# Designing a nanobody against a DUF309 protein

The binder covers a mostly helical surface on a DUF309 domain-containing protein from Aquificota, where charged side chains lie among aromatic and aliphatic ones. The binder is a nanobody of 121 residues. All structures and binding effects here are computational predictions rather than measurements.

Target sequence: MRFVDVRNLIGKAFCDYLLTGDINFRNLYLSVEVPKEFENYKRERVTFYETFISGYKNFIPAKGCKEVVLLARVLNNKGYYFEAHEVVEKFWLRCDCPEKKLLQAVIQTAIANMHLENRNLKSYSRMKELALENLKPYRGVICTVEVENLKEELRKERGFLKF

Starting nanobody: QVQLVESGGGSVQAGGSLRLSCAASGVTGSIDVMGWFRQAPGKQREFVAAIDWDVGFTYYADSVKGRFTITRDNAKNTMYLQMDSLKPEDTAVYYCNALITDVNGVKYEYWGQGTQVTVSS

Here is the predicted structure of the unmutated complex.
């Protein structure tokens, strides 16, 4: 079991719990056995997930784009970029809605932060370009996103991005 | 170039079954998720089912839950939709959809051209 296998399993289960409230997802990331070299990573992530759930339980299950983006914003601002992109992506995947391209831009913003964290500046810049393109048809505040502020954020040359 | 090719569409009587396939070719990075959407004449396209490619979590629209089963074959970059207990309301063009990360870590959405499913009374 590689590091990415652990991150994806526990992070994706956590995000499915945020969207559904289904205890089976929470039990999955609590109980999964991981290789010894990843036990500290799992412990840190699970501790954060349980604290986050306790603090945001009134938003779980997250049924609409506003709730999903609010949870994702908190995750992103705390440096949990994988979970931030994943929770929006799981919602976006099932969304047949006018804000679908806006949600894609939010996902791309979180992915840009993942690339910056890994020092991949080319991919960081590419994701920002794609996000700006997806935002073009939108104005004002949509799904709690202040669109013009996000466009301005994405035009920054460096630094972790907020939405 | 990534291409998604659907197959297995056709005509069937109500209560019958069909199995759709979607093969992804030209993938140089990794498939993140694959899924099915459908569009009936005069209606908006709607989500049907999806499968997470590495962990295997599945997602279904309420209208198909219990009747449709999505599966994957990671080795063949192919997903399947087993459609049982088909109803006339399932008549639509079914589109394969995928999120695929390229070798540079950039994620792109891809669509197939669609396959017709027709369910007669």
């Amino acid at each position: 079991m590689r590091f990415v296998d652990v991150r994806n399993l526990i992070g994706k289960a956590f995000c499915d719990y945020l969207l559904t409230g289904d205890i089976n997802f929470r039990n999955l990331y609590l109980s999964v056995e991981v290789p010894k070299e990843f036990e500290n990573y799992k412990r840190e992530r699970v501790t954060f997930y349980e604290t986050f759930i306790s603090g945001y339980k009134n938003f779980i299950p997250a049924k609409g784009c506003k709730e999903v983006v609010l949870l994702a914003r908190v995750l992103n601002n705390k440096g949990y970029y994988f979970e931030a992109h994943e929770v929006v992506e799981k919602f976006w995947l099932r969304c047949d809605c006018p804000e679908k391209k806006l949600l894609q831009a939010v996902i791309q913003t979180a992915i840009a932060n993942m690339h910056l964290e890994n020092r991949n500046l080319k991919s960081y810049s590419r994701m920002k370009e794609l996000a700006l393109e997806n935002l073009k048809p939108y104005r004002g505040v949509i799904c709690t996103v202040e669109v013009e502020n996000l466009k301005e954020e994405l035009r920054k040359e460096r630094g972790f991005l907020k939405f | 170039q990534v291409q998604l090719v659907e197959s297995g569409g056709g005509s069937v009587q109500a209560g019958g079954s069909l199995r759709l396939s979607c093969a992804a070719s030209g993938v140089t990075g990794s498939i993140d998720v694959m899924g099915w959407f459908r569009q009936a004449p005069g209606k908006q396209r709607e989500f049907v089912a999806a499968i997470d490619w590495d962990v295997g979590f599945t997602y279904y629209a309420d209208s198909v839950k219990g009747r449709f089963t999505i599966t994957r074959d990671n080795a063949k970059n192919t997903m399947y939709l087993q459609m049982d207990s088909l109803k006339p309301e399932d008549t639509a063009v079914y589109y394969c959809n995928a999120l695929i990360t390229d070798v540079n870590g950039v994620k792109y959405e891809y669509w197939g051209q669609g396959t017709q499913v027709t369910v007669s009374s």

Numbering runs sequentially along each chain rather than following an antibody scheme. Substitutions are always in the binder, and each design is compared with the template, the best design so far.

## D54Y and Y59I

Q: In CDR2, D54 hydrogen-bonds to target N8 and forms a salt bridge with K12, while Y59 hydrogen-bonds to target D16 and K90. What's the binding outcome of D54Y with Y59I?

A: A large predicted reduction, so the template stays. No reliable pose emerges. Tyrosine lacks aspartate's charge and isoleucine cannot form side-chain hydrogen bonds, so either loss could matter.

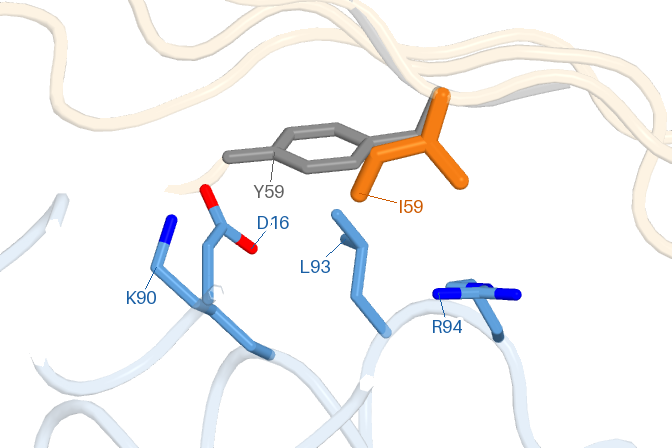
Y59I overlaid on the earlier pose near target D16 and K90, with the old side chain gray, the new one orange and target residues blue. Throughout, dashed lines are the polar contacts of just the one model drawn; the text counts only contacts that most of the models share.

## Y59N and Y108P

Q: Y59 bridges target D16 and K90, and Y108 in CDR3 grazes target R126 and L130. In which direction does Y59N with Y108P push binding?

A: Sharply downward in the prediction, and both are dropped. The complex cannot be placed confidently. Asparagine may be too short to make tyrosine's bonds, and proline may distort CDR3.

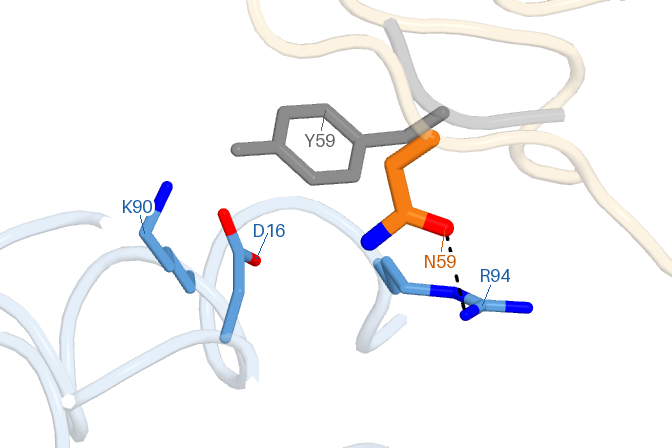
Y59N with target D16, K90 and R94.

## D54Q and F57D

Q: D54 pairs with target K12, and F57 in CDR2 rests against target K12, A13, F25 and L28. Does D54Q with F57D make the association less stable?

A: Yes, much less stable, as modelled, and the template stands. The pose is uncertain. Putting a carboxylate against a largely nonpolar patch is a plausible cause, though D54Q also removes a charge.

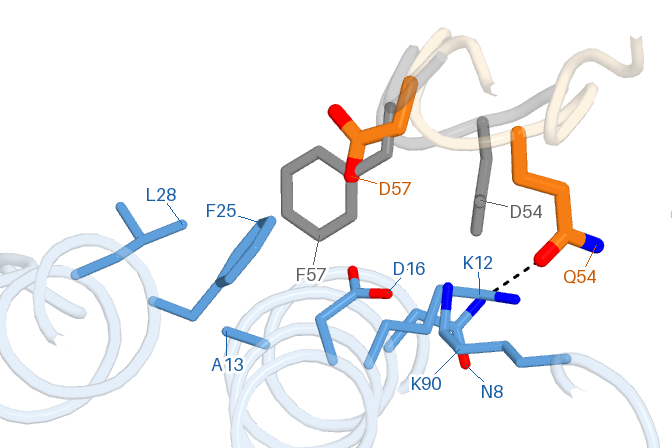
F57D and D54Q with target N8, K12, A13, F25 and L28.

## Y59F and L99I

Q: Y59 bonds to target D16 and K90 through its hydroxyl, and L99 in CDR3 lies against target E89 and W92. Is Y59F with L99I harmful or helpful?

A: Very harmful, the prediction suggests, so neither is kept. No dependable pose results. Phenylalanine lacks only the hydroxyl, which hints that those bonds matter, but isoleucine's different branching could also be responsible.

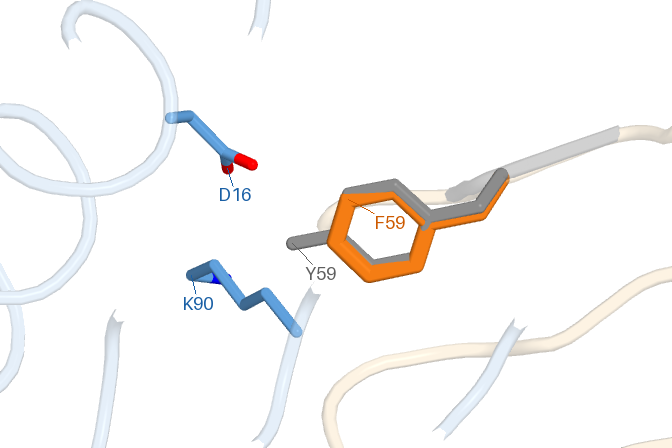
Y59F overlaid on the earlier pose beside target D16 and K90.

## D32N and N97F

Q: D32 in CDR1 has no lasting target contact, and N97 at the base of CDR3 only brushes target L93. What's the binding outcome of D32N with N97F?

A: A predicted improvement, and this design becomes the template. F97 packs against target W92 and L93, while N32 still makes no stable contact. The binder's framework F47 gains packing on target L93 and a backbone hydrogen bond to D96. Covering nonpolar surface probably helps, although the two substitutions are not tested separately.

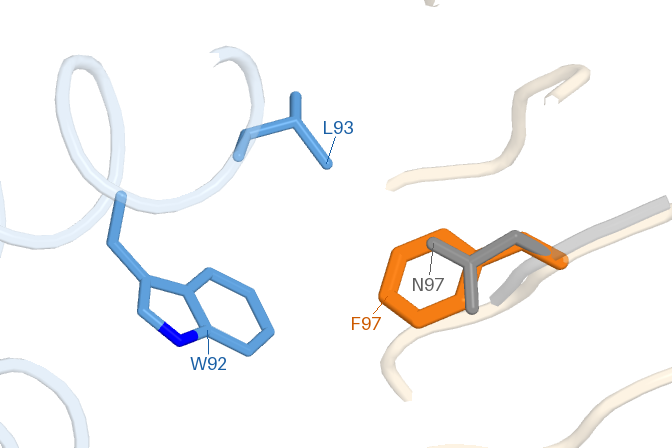
N97F with target W92 and L93.

## V55L and N104G

Q: V55 in CDR2 touches target N8, L9 and K12, and N104 in CDR3 makes a backbone hydrogen bond to target S123. In which direction does V55L with N104G push binding?

A: Downward, by prediction, so the template stays. G104 adds a backbone bond to target N120, but L55 loses N8. Binder V33 and A50 also leave target L93, and binder F57 leaves K12. The larger leucine may nudge CDR2 out of place.

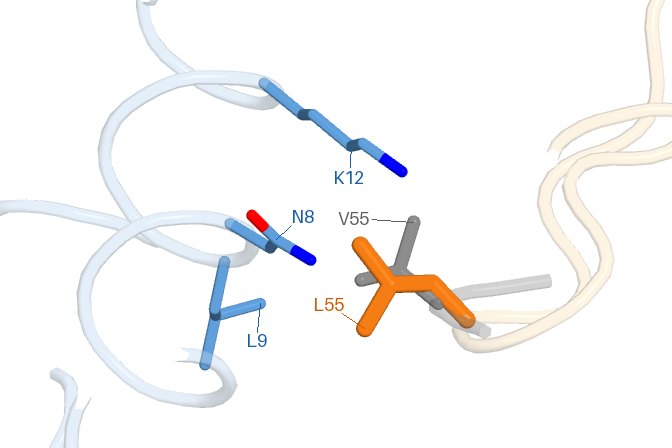
V55L with target N8, L9 and K12.

## L99R and Y108R

Q: L99 sits against target E89 and W92, while Y108 skims target R126. Does L99R with Y108R make the association less stable?

A: Yes, predicted stability falls steeply, and both are discarded. R99 keeps only target W92, gaining no salt bridge to E89, and R108 brings positive charge near target R126. The pose shifts, costing contacts with target F25, L93 and D96. Charge repulsion and poorer packing may both contribute.

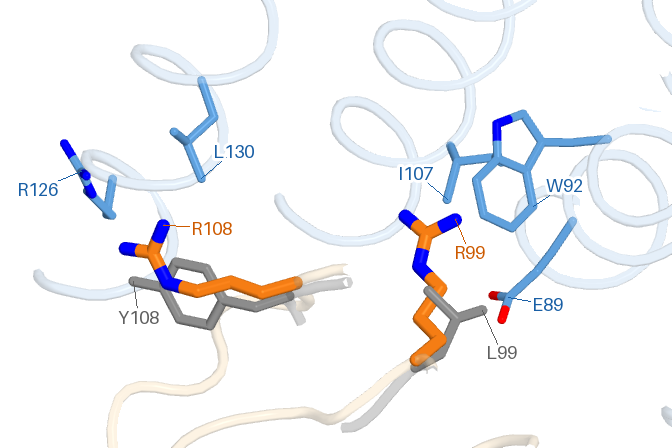
L99R and Y108R with target E89, W92, R126 and L130.

## V55P and F97I

Q: V55 meets target N8, L9 and K12, and F97 covers target W92 and L93. Is V55P with F97I harmful or helpful?

A: Strongly harmful in the model, leaving the template unchanged. No convincing pose appears. Proline may bend the CDR2 turn, and isoleucine lacks the broad ring that lay against target W92.

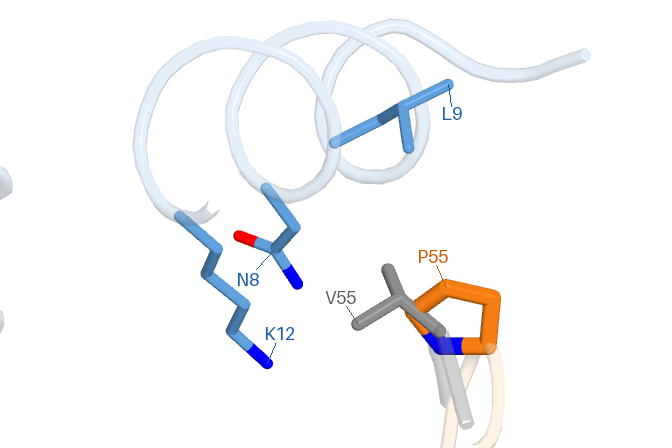
V55P overlaid on the earlier pose near target N8, L9 and K12.

## A50T and D52V

Q: In CDR2, A50 touches target L93, and D52 forms a salt bridge with target K12 while lying near the like-charged E86. What's the binding outcome of A50T with D52V?

A: A large computed reduction, so neither carries forward. The binder finds no well-defined position. Losing the salt bridge may outweigh any relief from repulsion, or threonine may crowd target L93.

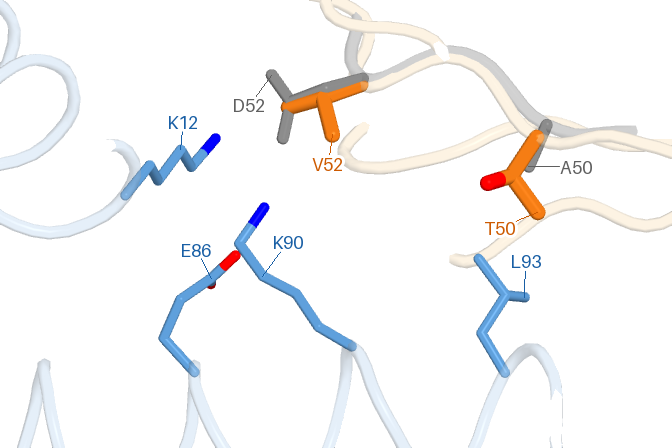
D52V and A50T overlaid on the earlier pose with target K12, E86 and L93.

## F57W and G105D

Q: F57 contacts target K12, A13, F25 and L28, and G105 in CDR3 bonds through its backbone to target H115. In which direction does F57W with G105D push binding?

A: Upward, as predicted, making this the new template. W57 keeps those contacts and reaches target L9, while D105 retains the backbone bond and packs against H115. Fuller packing at either site may outweigh two apparent costs: binder V33 loses its packing on target L93, and binder D54 now lies near the like-charged target D5.

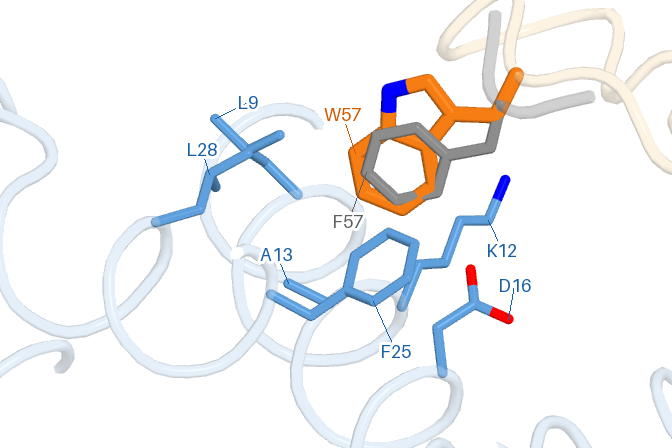
F57W with target L9, K12, A13, F25 and L28.

## F97E and V106K

Q: F97 lies on target W92 and L93, and V106 in CDR3 lies on target R126 and M127. Does F97E with V106K make the association less stable?

A: Yes, it is expected to be far less stable, and the template stands. No trustworthy pose forms. Both substitutions put charge where nonpolar side chains packed, and the lysine may also repel target R126.

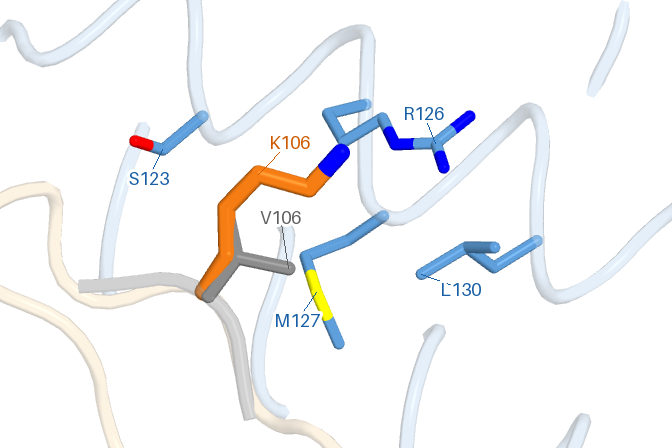
V106K overlaid on the earlier pose with target S123, R126, M127 and L130.

## N104P and D105S

Q: N104 and D105 make backbone bonds to target S123 and H115 respectively, and D105 also packs against H115. Is N104P with D105S harmful or helpful?

A: Very harmful, according to the prediction, so both are dropped. The backbone bonds survive, and only the packing on H115 disappears. That hardly explains so large a fall, since the earlier glycine lacked this packing too. Proline may strain the loop.

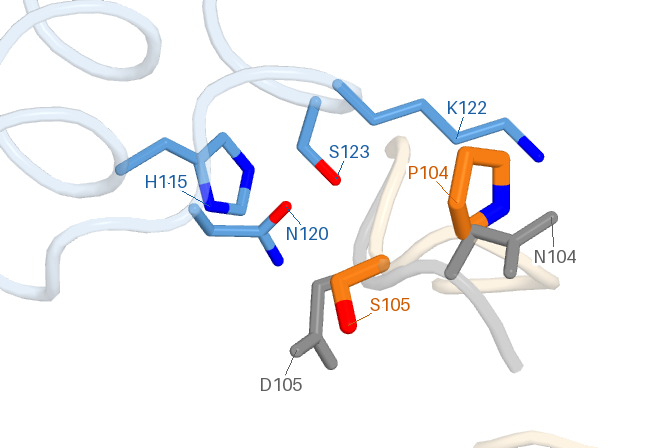
D105S and N104P with target H115, N120 and S123.

## V33W and D54S

Q: V33 in CDR1 just grazes target L93. D54 bonds to target N8 and K12 but sits near D5. What's the binding outcome of V33W with D54S?

A: An improvement in predicted binding, and this design becomes the template. W33 packs against target L93 and hydrogen-bonds to E89, and binder K107 regains a hydrogen bond to target H85. S54 only brushes target N8 and K12, so that salt bridge appears dispensable here. The gain could come from the indole's contacts, relief of repulsion with target D5, or both.

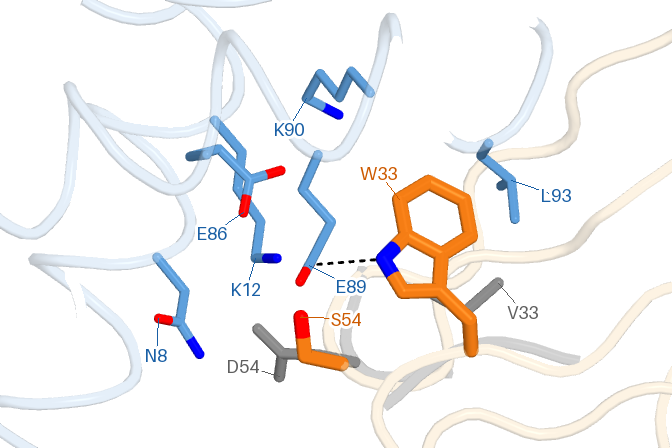
V33W and D54S with target N8, K12, E89 and L93.

## Y108W and E109T

Q: Y108 now hydrogen-bonds to target R126, while E109 in CDR3 lies against target W92 and hydrogen-bonds to Q104. In which direction does Y108W with E109T push binding?

A: Steeply downward in the model, so the template stays. Both hydrogen bonds vanish, leaving only glancing contacts. Binder F47 loses its contacts with target L93 and D96, and binder D105 loses its bond to H115. Tryptophan's missing hydroxyl and threonine's short reach probably loosen the fit.

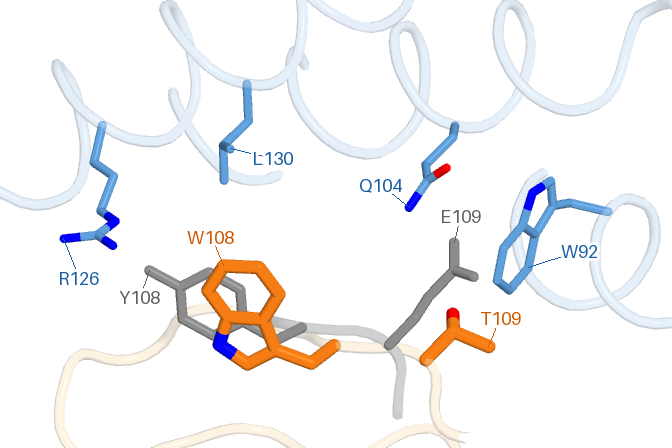
E109T and Y108W with target W92, Q104 and R126.

## W33D and S54L

Q: W33 engages target E89 and L93, and S54 lightly touches target N8 and K12. Does W33D with S54L make the association less stable?

A: Yes, far less stable by prediction, and neither is kept. The pose cannot be settled. Aspartate gives up the ring and may repel target E89, while leucine may suit its polar surroundings poorly.

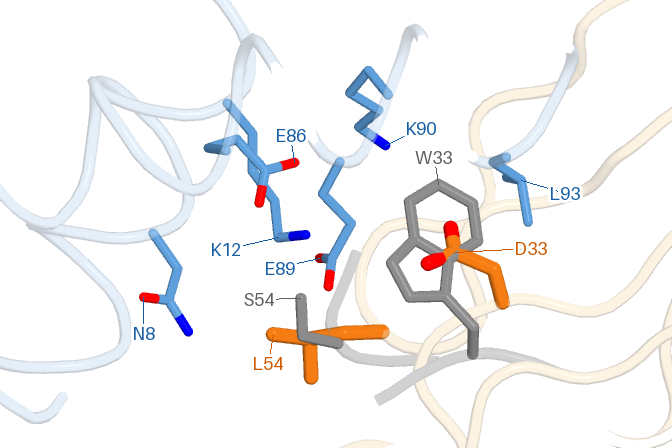
W33D and S54L with target N8, K12, E89 and L93.

## The resulting design

The best design carries D32N, V33W, D54S, F57W, N97F and G105D. It is predicted to bind far better than the starting nanobody, with a confidently modelled interface.

Final sequence: QVQLVESGGGSVQAGGSLRLSCAASGVTGSINWMGWFRQAPGKQREFVAAIDWSVGWTYYADSVKGRFTITRDNAKNTMYLQMDSLKPEDTAVYYCFALITDVNDVKYEYWGQGTQVTVSS

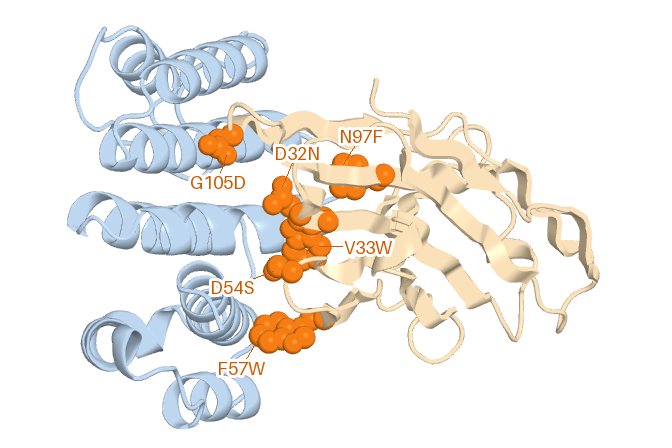
The final complex, with the target pale blue, the binder pale orange and side chains that differ from the start as orange spheres.

## What this target wants

Because substitutions come in pairs, each position's role is an inference. The predictions favor aromatic side chains on two nonpolar patches: binder W33, F47 and F97 around target W92 and L93, and binder W57 against target L9, A13, F25 and L28. Binder L99 and V106 add aliphatic packing on target W92 and M127 respectively.

They also favor polar groups with matching charge and reach. Binder D52 pairs with target K12, Y59 with D16 and K90, K107 with H85 and E89, Y108 with R126, and E109 with Q104. Binder N104 and D105 hold target S123 and H115 through backbone bonds, and position 54 accepts a small serine.

The predictions disfavor designs that put charge at binder packing positions 33, 57, 97, 99 or 106, place arginine beside target R126, replace binder Y59, or introduce proline at binder positions 55, 104 or 108.